Designing a minibinder against an Fe-S metabolism associated domain

The target is a protein containing an Fe-S metabolism associated domain, and the sequence used here may be only one domain of it. The site is a helical surface bordered by loops, where hydrophobic side chains lie among charged ones.

Target sequence: MGDRPWPEALDPIVAEFQDCFDSMERYELLFEYASNATNPLPQDKWNDANMIHGCQSRAHVECTLDSSGLFRMRGGADAQIVQGLMEITRIAVDGSSCEQVSSLTPEFAEAMGFNSALTPSRSNGFKNMLDRVVNEASRLMRGNENGQ

Starting binder, 67 residues: LPPISEMNVDQAVESFKQLKDKGLVTPEIVKAFLKVLAQALADGGPEEERKAMALVKDVKATAAANQ

Backbone model:
């Protein structure tokens, strides 16, 4: 992770999005990731504590450490485009150390073409979601080091 | 109805259904609908997104059947 622009798990996904002909193909691929999302956060678990602020649609992220101390993310959103972005982010961070997750940047989204494909409002919401994931990793790492 | 490029999602759904029912869906029509639907996906909320993607599937299926 340290010298890479994004986690290795994203390499085939970035390539897949870079092969898209136009924005419609990019959105269709994003909907496929949303439809195939692993363990999304169900709506009955959406609350103020896990809400992502600044999003046009409802978006919720839950971050925890598993029994091995590895980072786990669950995302839930009422817009499929947002759910797809969350699933790609989950693939990037699930099972990683908090240190690795805390170094995540939006470069993968830029490489996938989302900076031109998303409206300013959606770009801001996605940035807020990434910031939340990075901040949660930093918080969980500090809590773990201080004796939990 | 407005030109395809200016339609909202509800107008696009109705317009495409009428064109499909009349057998008037050309490759040019397909491209125009996919363009306006991409804009709707970029800007729309969850309901507009759902309607837009459903119509995208219909437009592409119609285009494939017309090959």

All the structures and binding effects that follow are computed predictions, and none has been measured.

At the start, binder L41 in helix 2 rests on target M24 and Y27, and the backbone of binder G44, in the following loop, hydrogen-bonds to target R122. Helix 3 of the binder supplies the rest: P46 meets target S57, D78 and A79, E49 reaches target Q80 and I81, M53 covers target E28 and F31, V56 touches target M24, and K60 pairs with target E28. Each step makes one swap in the current lead, the best design so far, and is judged against it.

We begin with L24V, whose predicted effect on binding is neutral. Binder position 24 lies in a loop, and neither leucine nor the shorter valine makes steady contact with the target, so the interface presumably has little to gain or lose. The starting design remains the current lead.

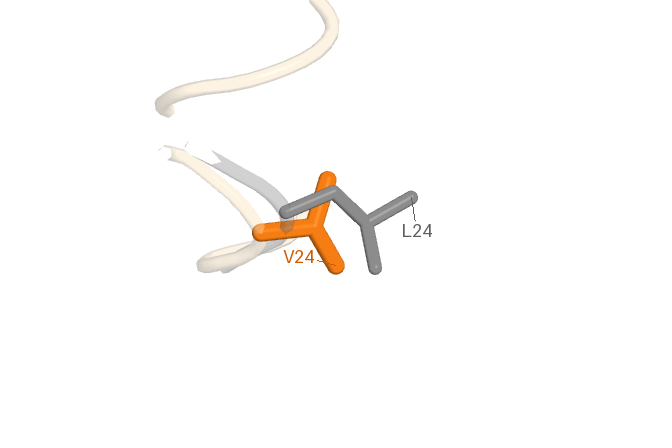
The L24V swap, with the old side chain in gray and the new one in orange; target residues are blue in close-ups, but none is near enough to be drawn here. The close-ups each come from a single predicted structure, whose polar contacts are dashed; some don't hold up in repeat predictions, and the text doesn't count them.

In the L41M variant, predicted recognition of the target is intact. Like leucine, methionine rests on target M24 and Y27, and it adds contact with target F31 and a backbone hydrogen bond to target R122. Meanwhile binder E49 stops packing against target Q80. Either hydrophobic side chain seems to suit this patch, and the current lead keeps its leucine.

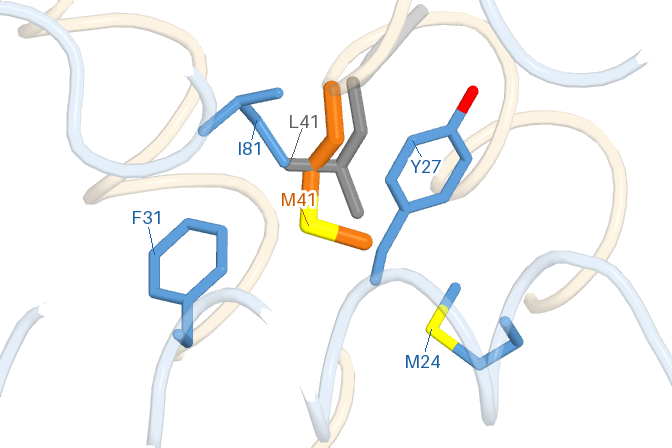
The L41M swap beside target M24, Y27, F31 and I81.

Next comes E49Q, which is predicted to bind the target better. In helix 3, the glutamate packs against target F31, A79, Q80 and I81, hydrogen-bonds to the backbone of Q80 and I81, and forms a salt bridge with target R122. Glutamine keeps only the backbone bonds and the packing on I81.

Why should less contact help? One possibility is that stripping water from a charged carboxylate costs more than the salt bridge repays, while a neutral amide of similar shape makes the backbone bonds more cheaply. E49Q becomes the current lead.

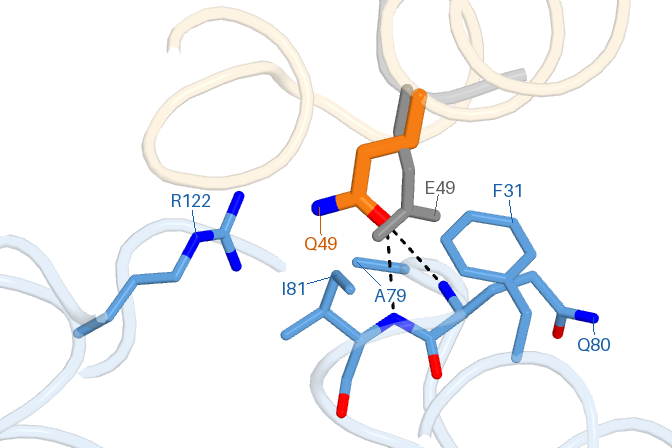
The E49Q swap among target F31, A79, Q80, I81 and R122.

With P46R, the modelled interaction with the target suffers badly. The proline, at the beginning of helix 3, sits against target D78 and A79. Arginine might seem a natural partner for that aspartate, but the variant cannot be placed on the target with confidence. A compact, rigid ring may matter more here than a matching charge. Proline stays.

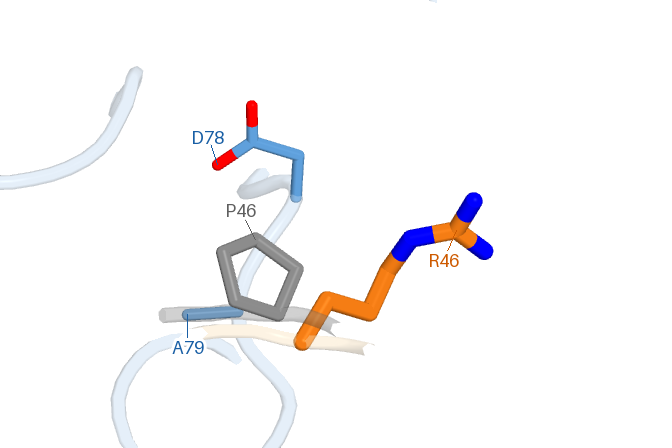
The P46R swap next to target D78 and A79.

The L34E variant shows poorer predicted binding. Leucine and glutamate at this helix 2 position both only graze target M24, so the contacts do not explain the loss. Leucine may help the binder's own helices fit together, a job for which a charged side chain is poorly suited. The swap is dropped.

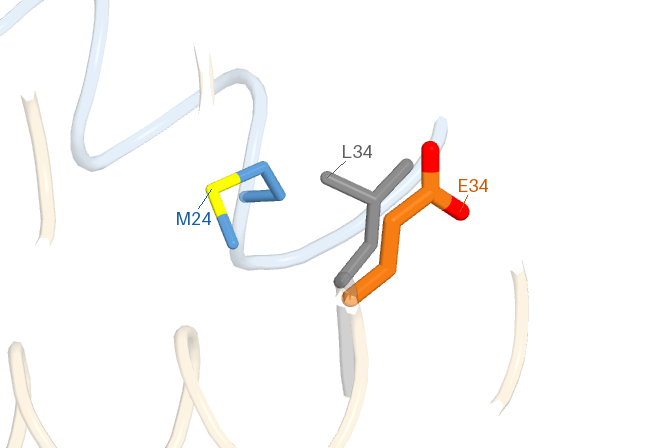
The L34E swap near target M24.

The interaction made by the M53Y variant is predicted to lose a great deal of strength against the current lead. Methionine extends from helix 3 onto target E28 and F31, whereas the tyrosine variant has no reliable bound arrangement. A rigid ring probably cannot follow this surface as a slender, flexible chain does, and M53 is retained.

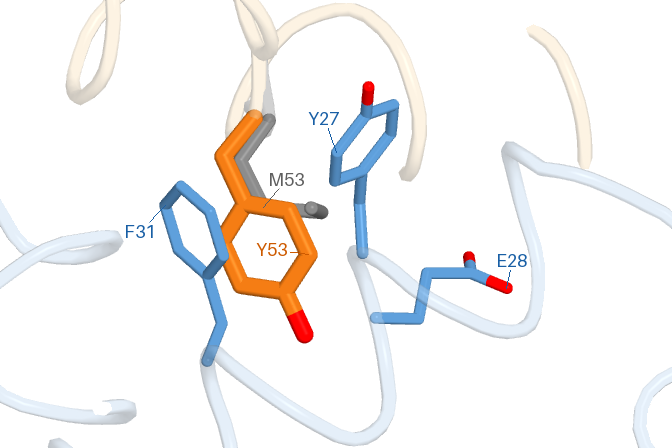
The M53Y swap facing target Y27, E28 and F31.

The computed effect of A64K on binding is neutral. Position 64 is near the end of helix 3, where neither alanine nor lysine has lasting contact with the target. The added positive charge apparently finds no partner there, and the current lead is unchanged.

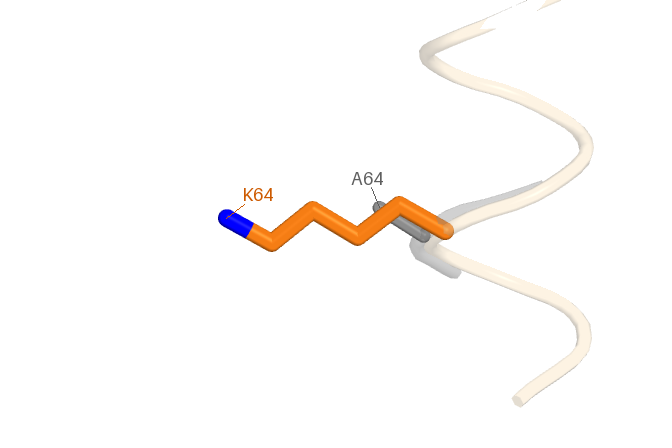
The A64K swap, with no target residue close enough to be drawn.

In the K60M variant, predicted recognition of the target is far poorer. The lysine in helix 3 lies along target E28 and forms a salt bridge with it. Methionine offers a long chain without the charge, and no dependable model of the complex emerges. The charge pair likely helps hold this end of the helix in place, so we keep K60.

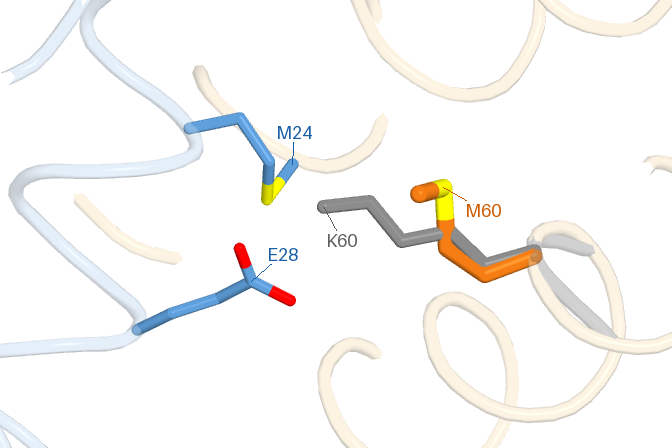
The K60M swap near target M24 and E28, with the variant laid onto the earlier design's pose.

Now take Q49H: it is expected to bind the target much worse. Glutamine hydrogen-bonds to the backbone of target Q80 and I81 and packs against I81, while histidine leaves the binder's placement uncertain. Histidine can also form hydrogen bonds, but its ring probably lacks the reach and flexibility that glutamate and glutamine share. Q49 stays.

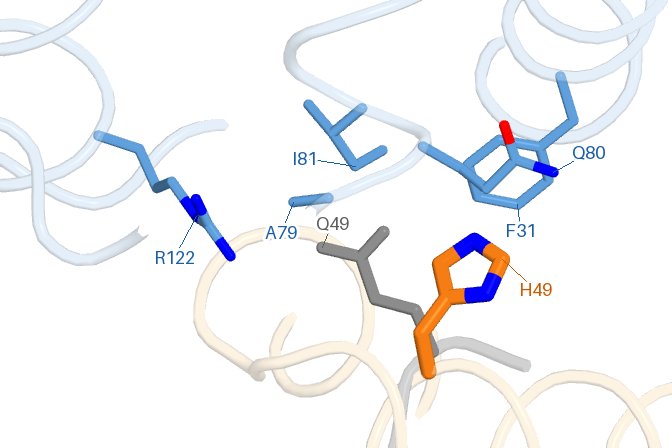
The Q49H swap among target F31, A79, Q80, I81 and R122.

With L37I, the predicted interaction suffers severely. This helix 2 leucine only brushes target M24, yet its isomer yields no trustworthy complex, a loss the contacts cannot account for. Isoleucine branches closer to the backbone, which may disturb the helix or its packing within the binder. The swap is not kept.

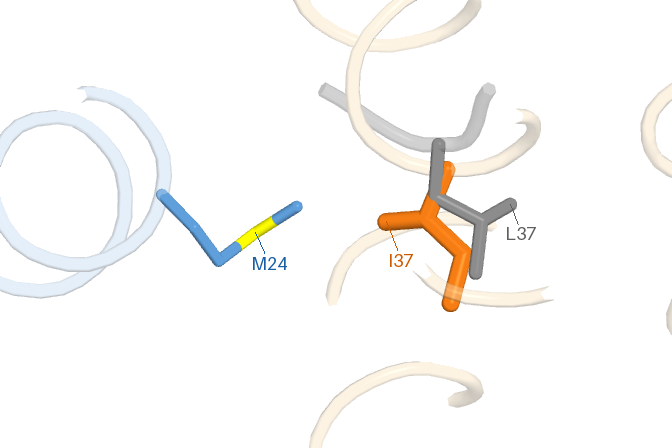
The L37I swap near target M24.

The A38E variant shows better predicted binding. Alanine in helix 2 scarcely reaches target M24 and Y27, while the longer glutamate packs against target S23 and Y27. The gain plausibly comes from that reach, with the side chain's carbons lying on the target and its charge perhaps still in water. The current lead now carries A38E/E49Q.

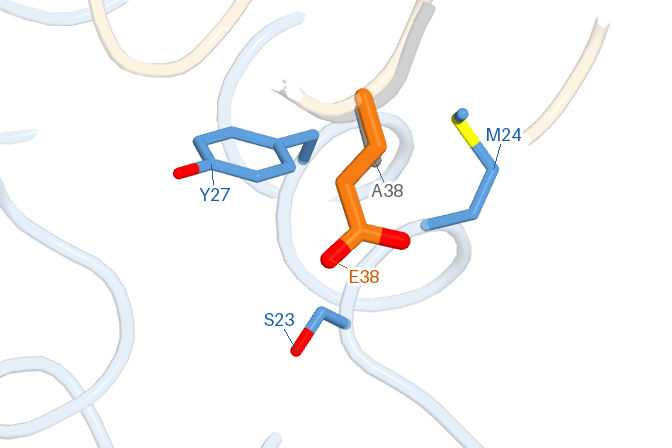
The A38E swap beside target S23, M24 and Y27.

The modelled interaction made by P46L falls far short of the current lead's. Here proline touches target S57, D78 and A79. Leucine packs against target Q80 instead and makes a backbone-to-backbone hydrogen bond with target D78, while binder Q49 gains contact with target F31. These additions evidently do not replace the fit or rigidity of proline, which stays.

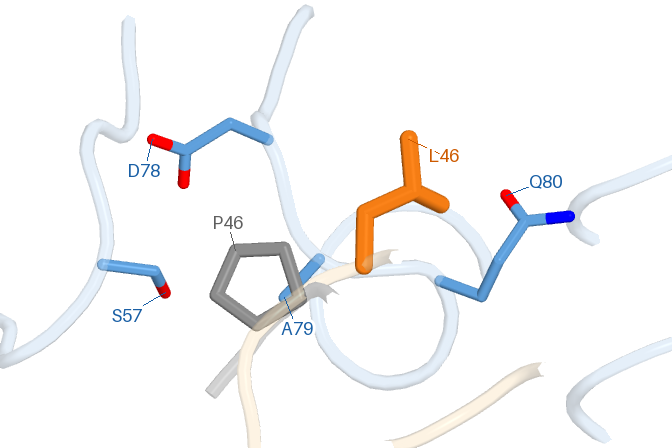
The P46L swap among target S57, D78, A79 and Q80.

The predicted effect of L34F on binding is detrimental. Phenylalanine, like leucine, makes only glancing contact with target M24, and binder E38 gains a hydrogen bond to target S23, so the contacts give no reason for the decline. Since both a charged and an aromatic replacement do worse, leucine's particular shape may be what counts. L34 is retained.

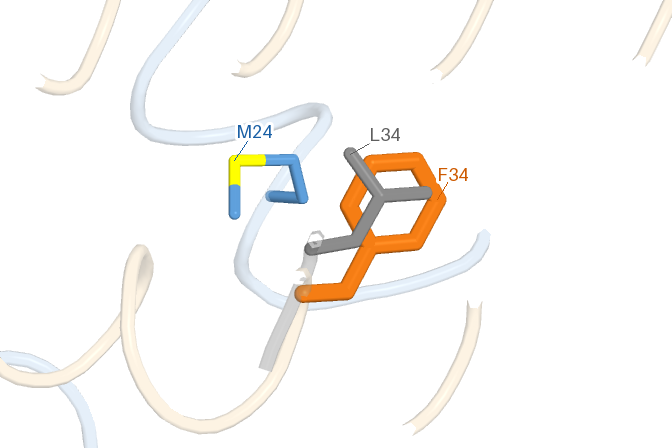
The L34F swap near target M24.

In the P46Y variant, modelled recognition of the target is much poorer. Tyrosine keeps proline's contacts with target D78 and A79, gives up target S57, and adds target Q80 and a bond between its backbone and that of D78. Binder Q49 shifts its packing from target I81 to F31. The larger residue may be nudging helix 3 out of its preferred seat, and the swap is dropped.

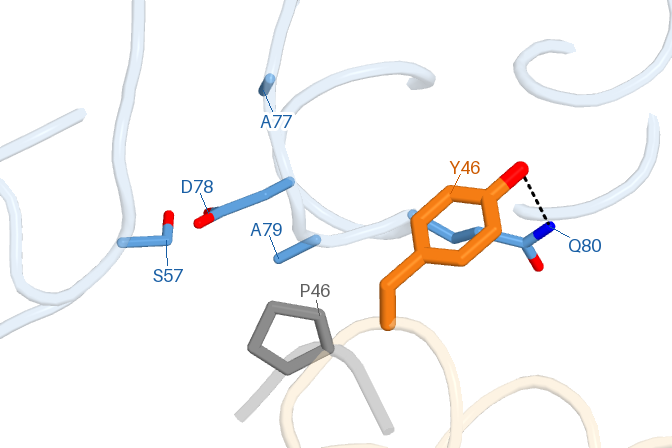
The P46Y swap among target S57, A77, D78, A79 and Q80.

As for M53V, it is predicted to bind the target far worse. In the current lead, methionine spans target Y27, E28 and F31, but with valine the complex cannot be modelled confidently. Valine is hydrophobic too, yet it is short and branched and probably cannot cover the same surface. Methionine stays.

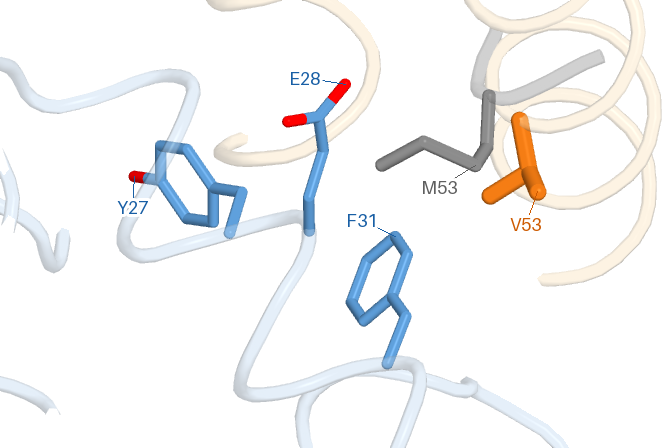
The M53V swap facing target Y27, E28 and F31.

With K60R, the computed interaction is essentially unaffected. Arginine preserves lysine's salt bridge to target E28 and also packs against that residue, as binder V56 now does. Set beside K60M, this suggests that the positive charge matters and that either side chain can supply it. With no clear gain, the current lead keeps lysine.

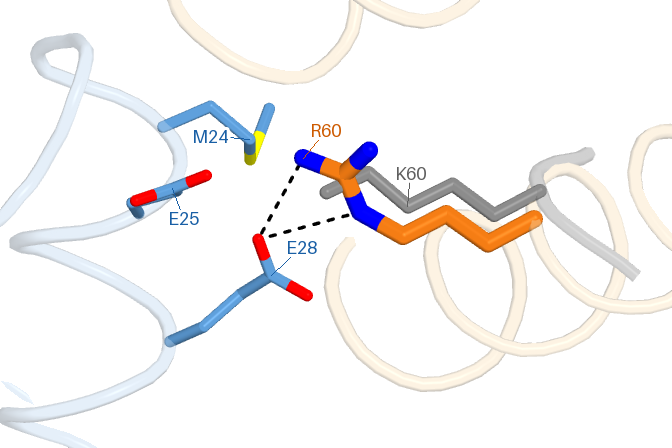
The K60R swap near target M24, E25 and E28.

The P46I variant shows much poorer predicted binding. Isoleucine still meets target D78 and A79 but loses proline's contact with target S57, and binder Q49 loses its hydrogen bond to the backbone of target I81. Charged, aromatic and aliphatic replacements have all fared badly, which points to proline's own geometry at the start of the helix. P46 remains.

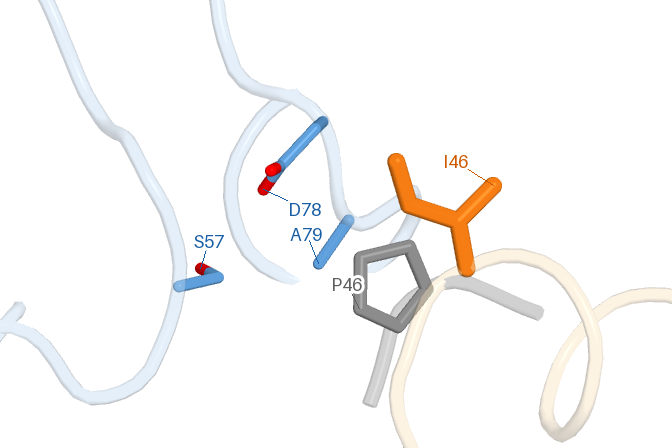
The P46I swap next to target S57, D78 and A79.

The interaction made by the A42Y variant is predicted to gain strength over the current lead. Alanine in helix 2 offers only a backbone hydrogen bond to target R122. Tyrosine keeps that bond and lies against target A117, L118 and T119. Binder L41 also gains a backbone bond to R122, and binder K60 packs against target E28. The broad ring likely helps by covering surface that alanine cannot reach, and the current lead becomes A38E/A42Y/E49Q.

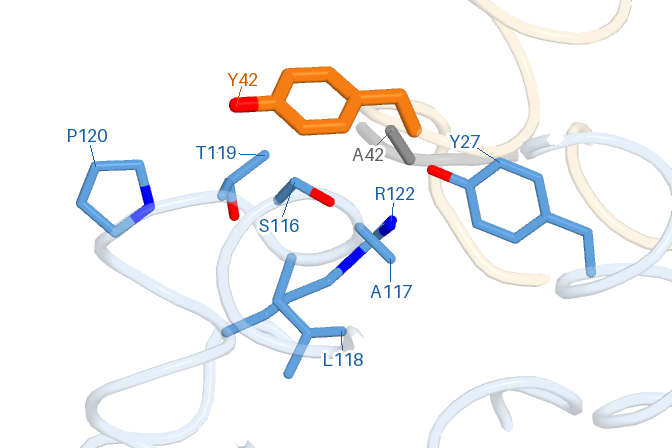
The A42Y swap with target Y27, the stretch from S116 to P120, and R122.

The predicted effect of M53L on binding is strongly detrimental. Methionine lies across target Y27, E28 and F31, whereas leucine, though similar in size and hydrophobicity, gives no convincing placement. Together with the tyrosine and valine results, this suggests that the spot needs a long, unbranched, flexible chain. The swap is not kept.

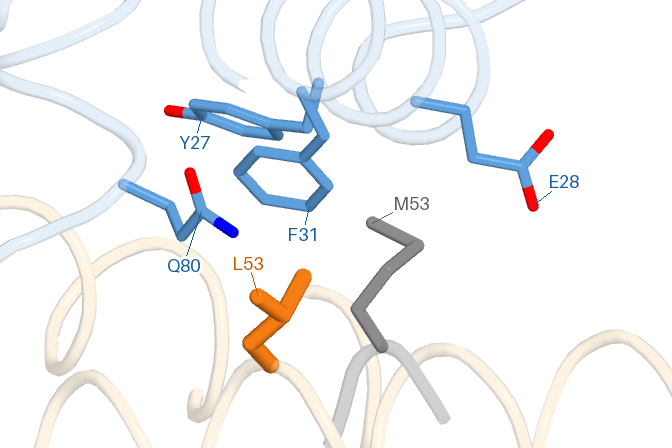
The M53L swap facing target Y27, E28, F31 and Q80.

The best design overall is therefore A38E/A42Y/E49Q. It is predicted to bind far better than the starting design, and its interface is modelled with confidence.

Final sequence: LPPISEMNVDQAVESFKQLKDKGLVTPEIVKAFLKVLEQALYDGGPEEQRKAMALVKDVKATAAANQ

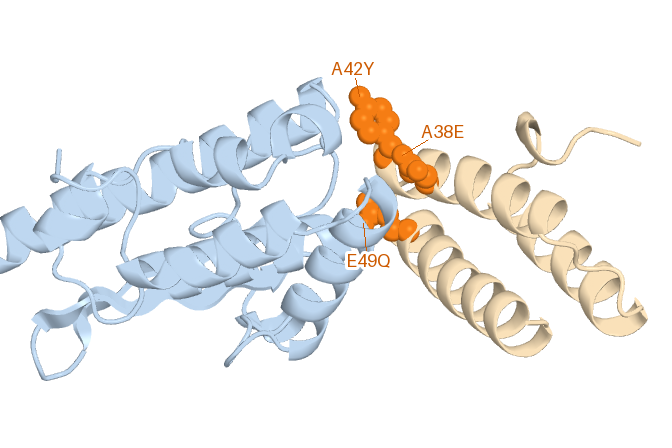
The whole final complex, with the target in pale blue, the binder in pale orange, and the side chains that differ from the start as orange spheres.

What does this target want from a binder? The predictions favor hydrophobic cover for target M24, Y27 and F31, supplied by leucine or methionine at binder position 41, methionine specifically at 53, and the untested valine at 56. Along binder helix 3 they favor proline at 46 against target D78 and A79, glutamine at 49 bonding to the backbone of target Q80 and I81, and lysine or arginine at 60 to pair with target E28.

In binder helix 2, the predictions favor more reach than alanine provides: glutamate at 38 against target S23, M24 and Y27, and tyrosine at 42 against target A117, L118 and T119. The backbone at binder positions 41, 42 and 44 holds target R122 through hydrogen bonds, while the swaps tried at binder positions 24 and 64, away from the target, make little difference.

The predictions argue against replacing binder P46, putting a ring at 49, putting a ring or a branched chain at 53, and removing the charge at 60. They also favor leaving binder L34 and L37 alone, even though these leucines hardly meet the target.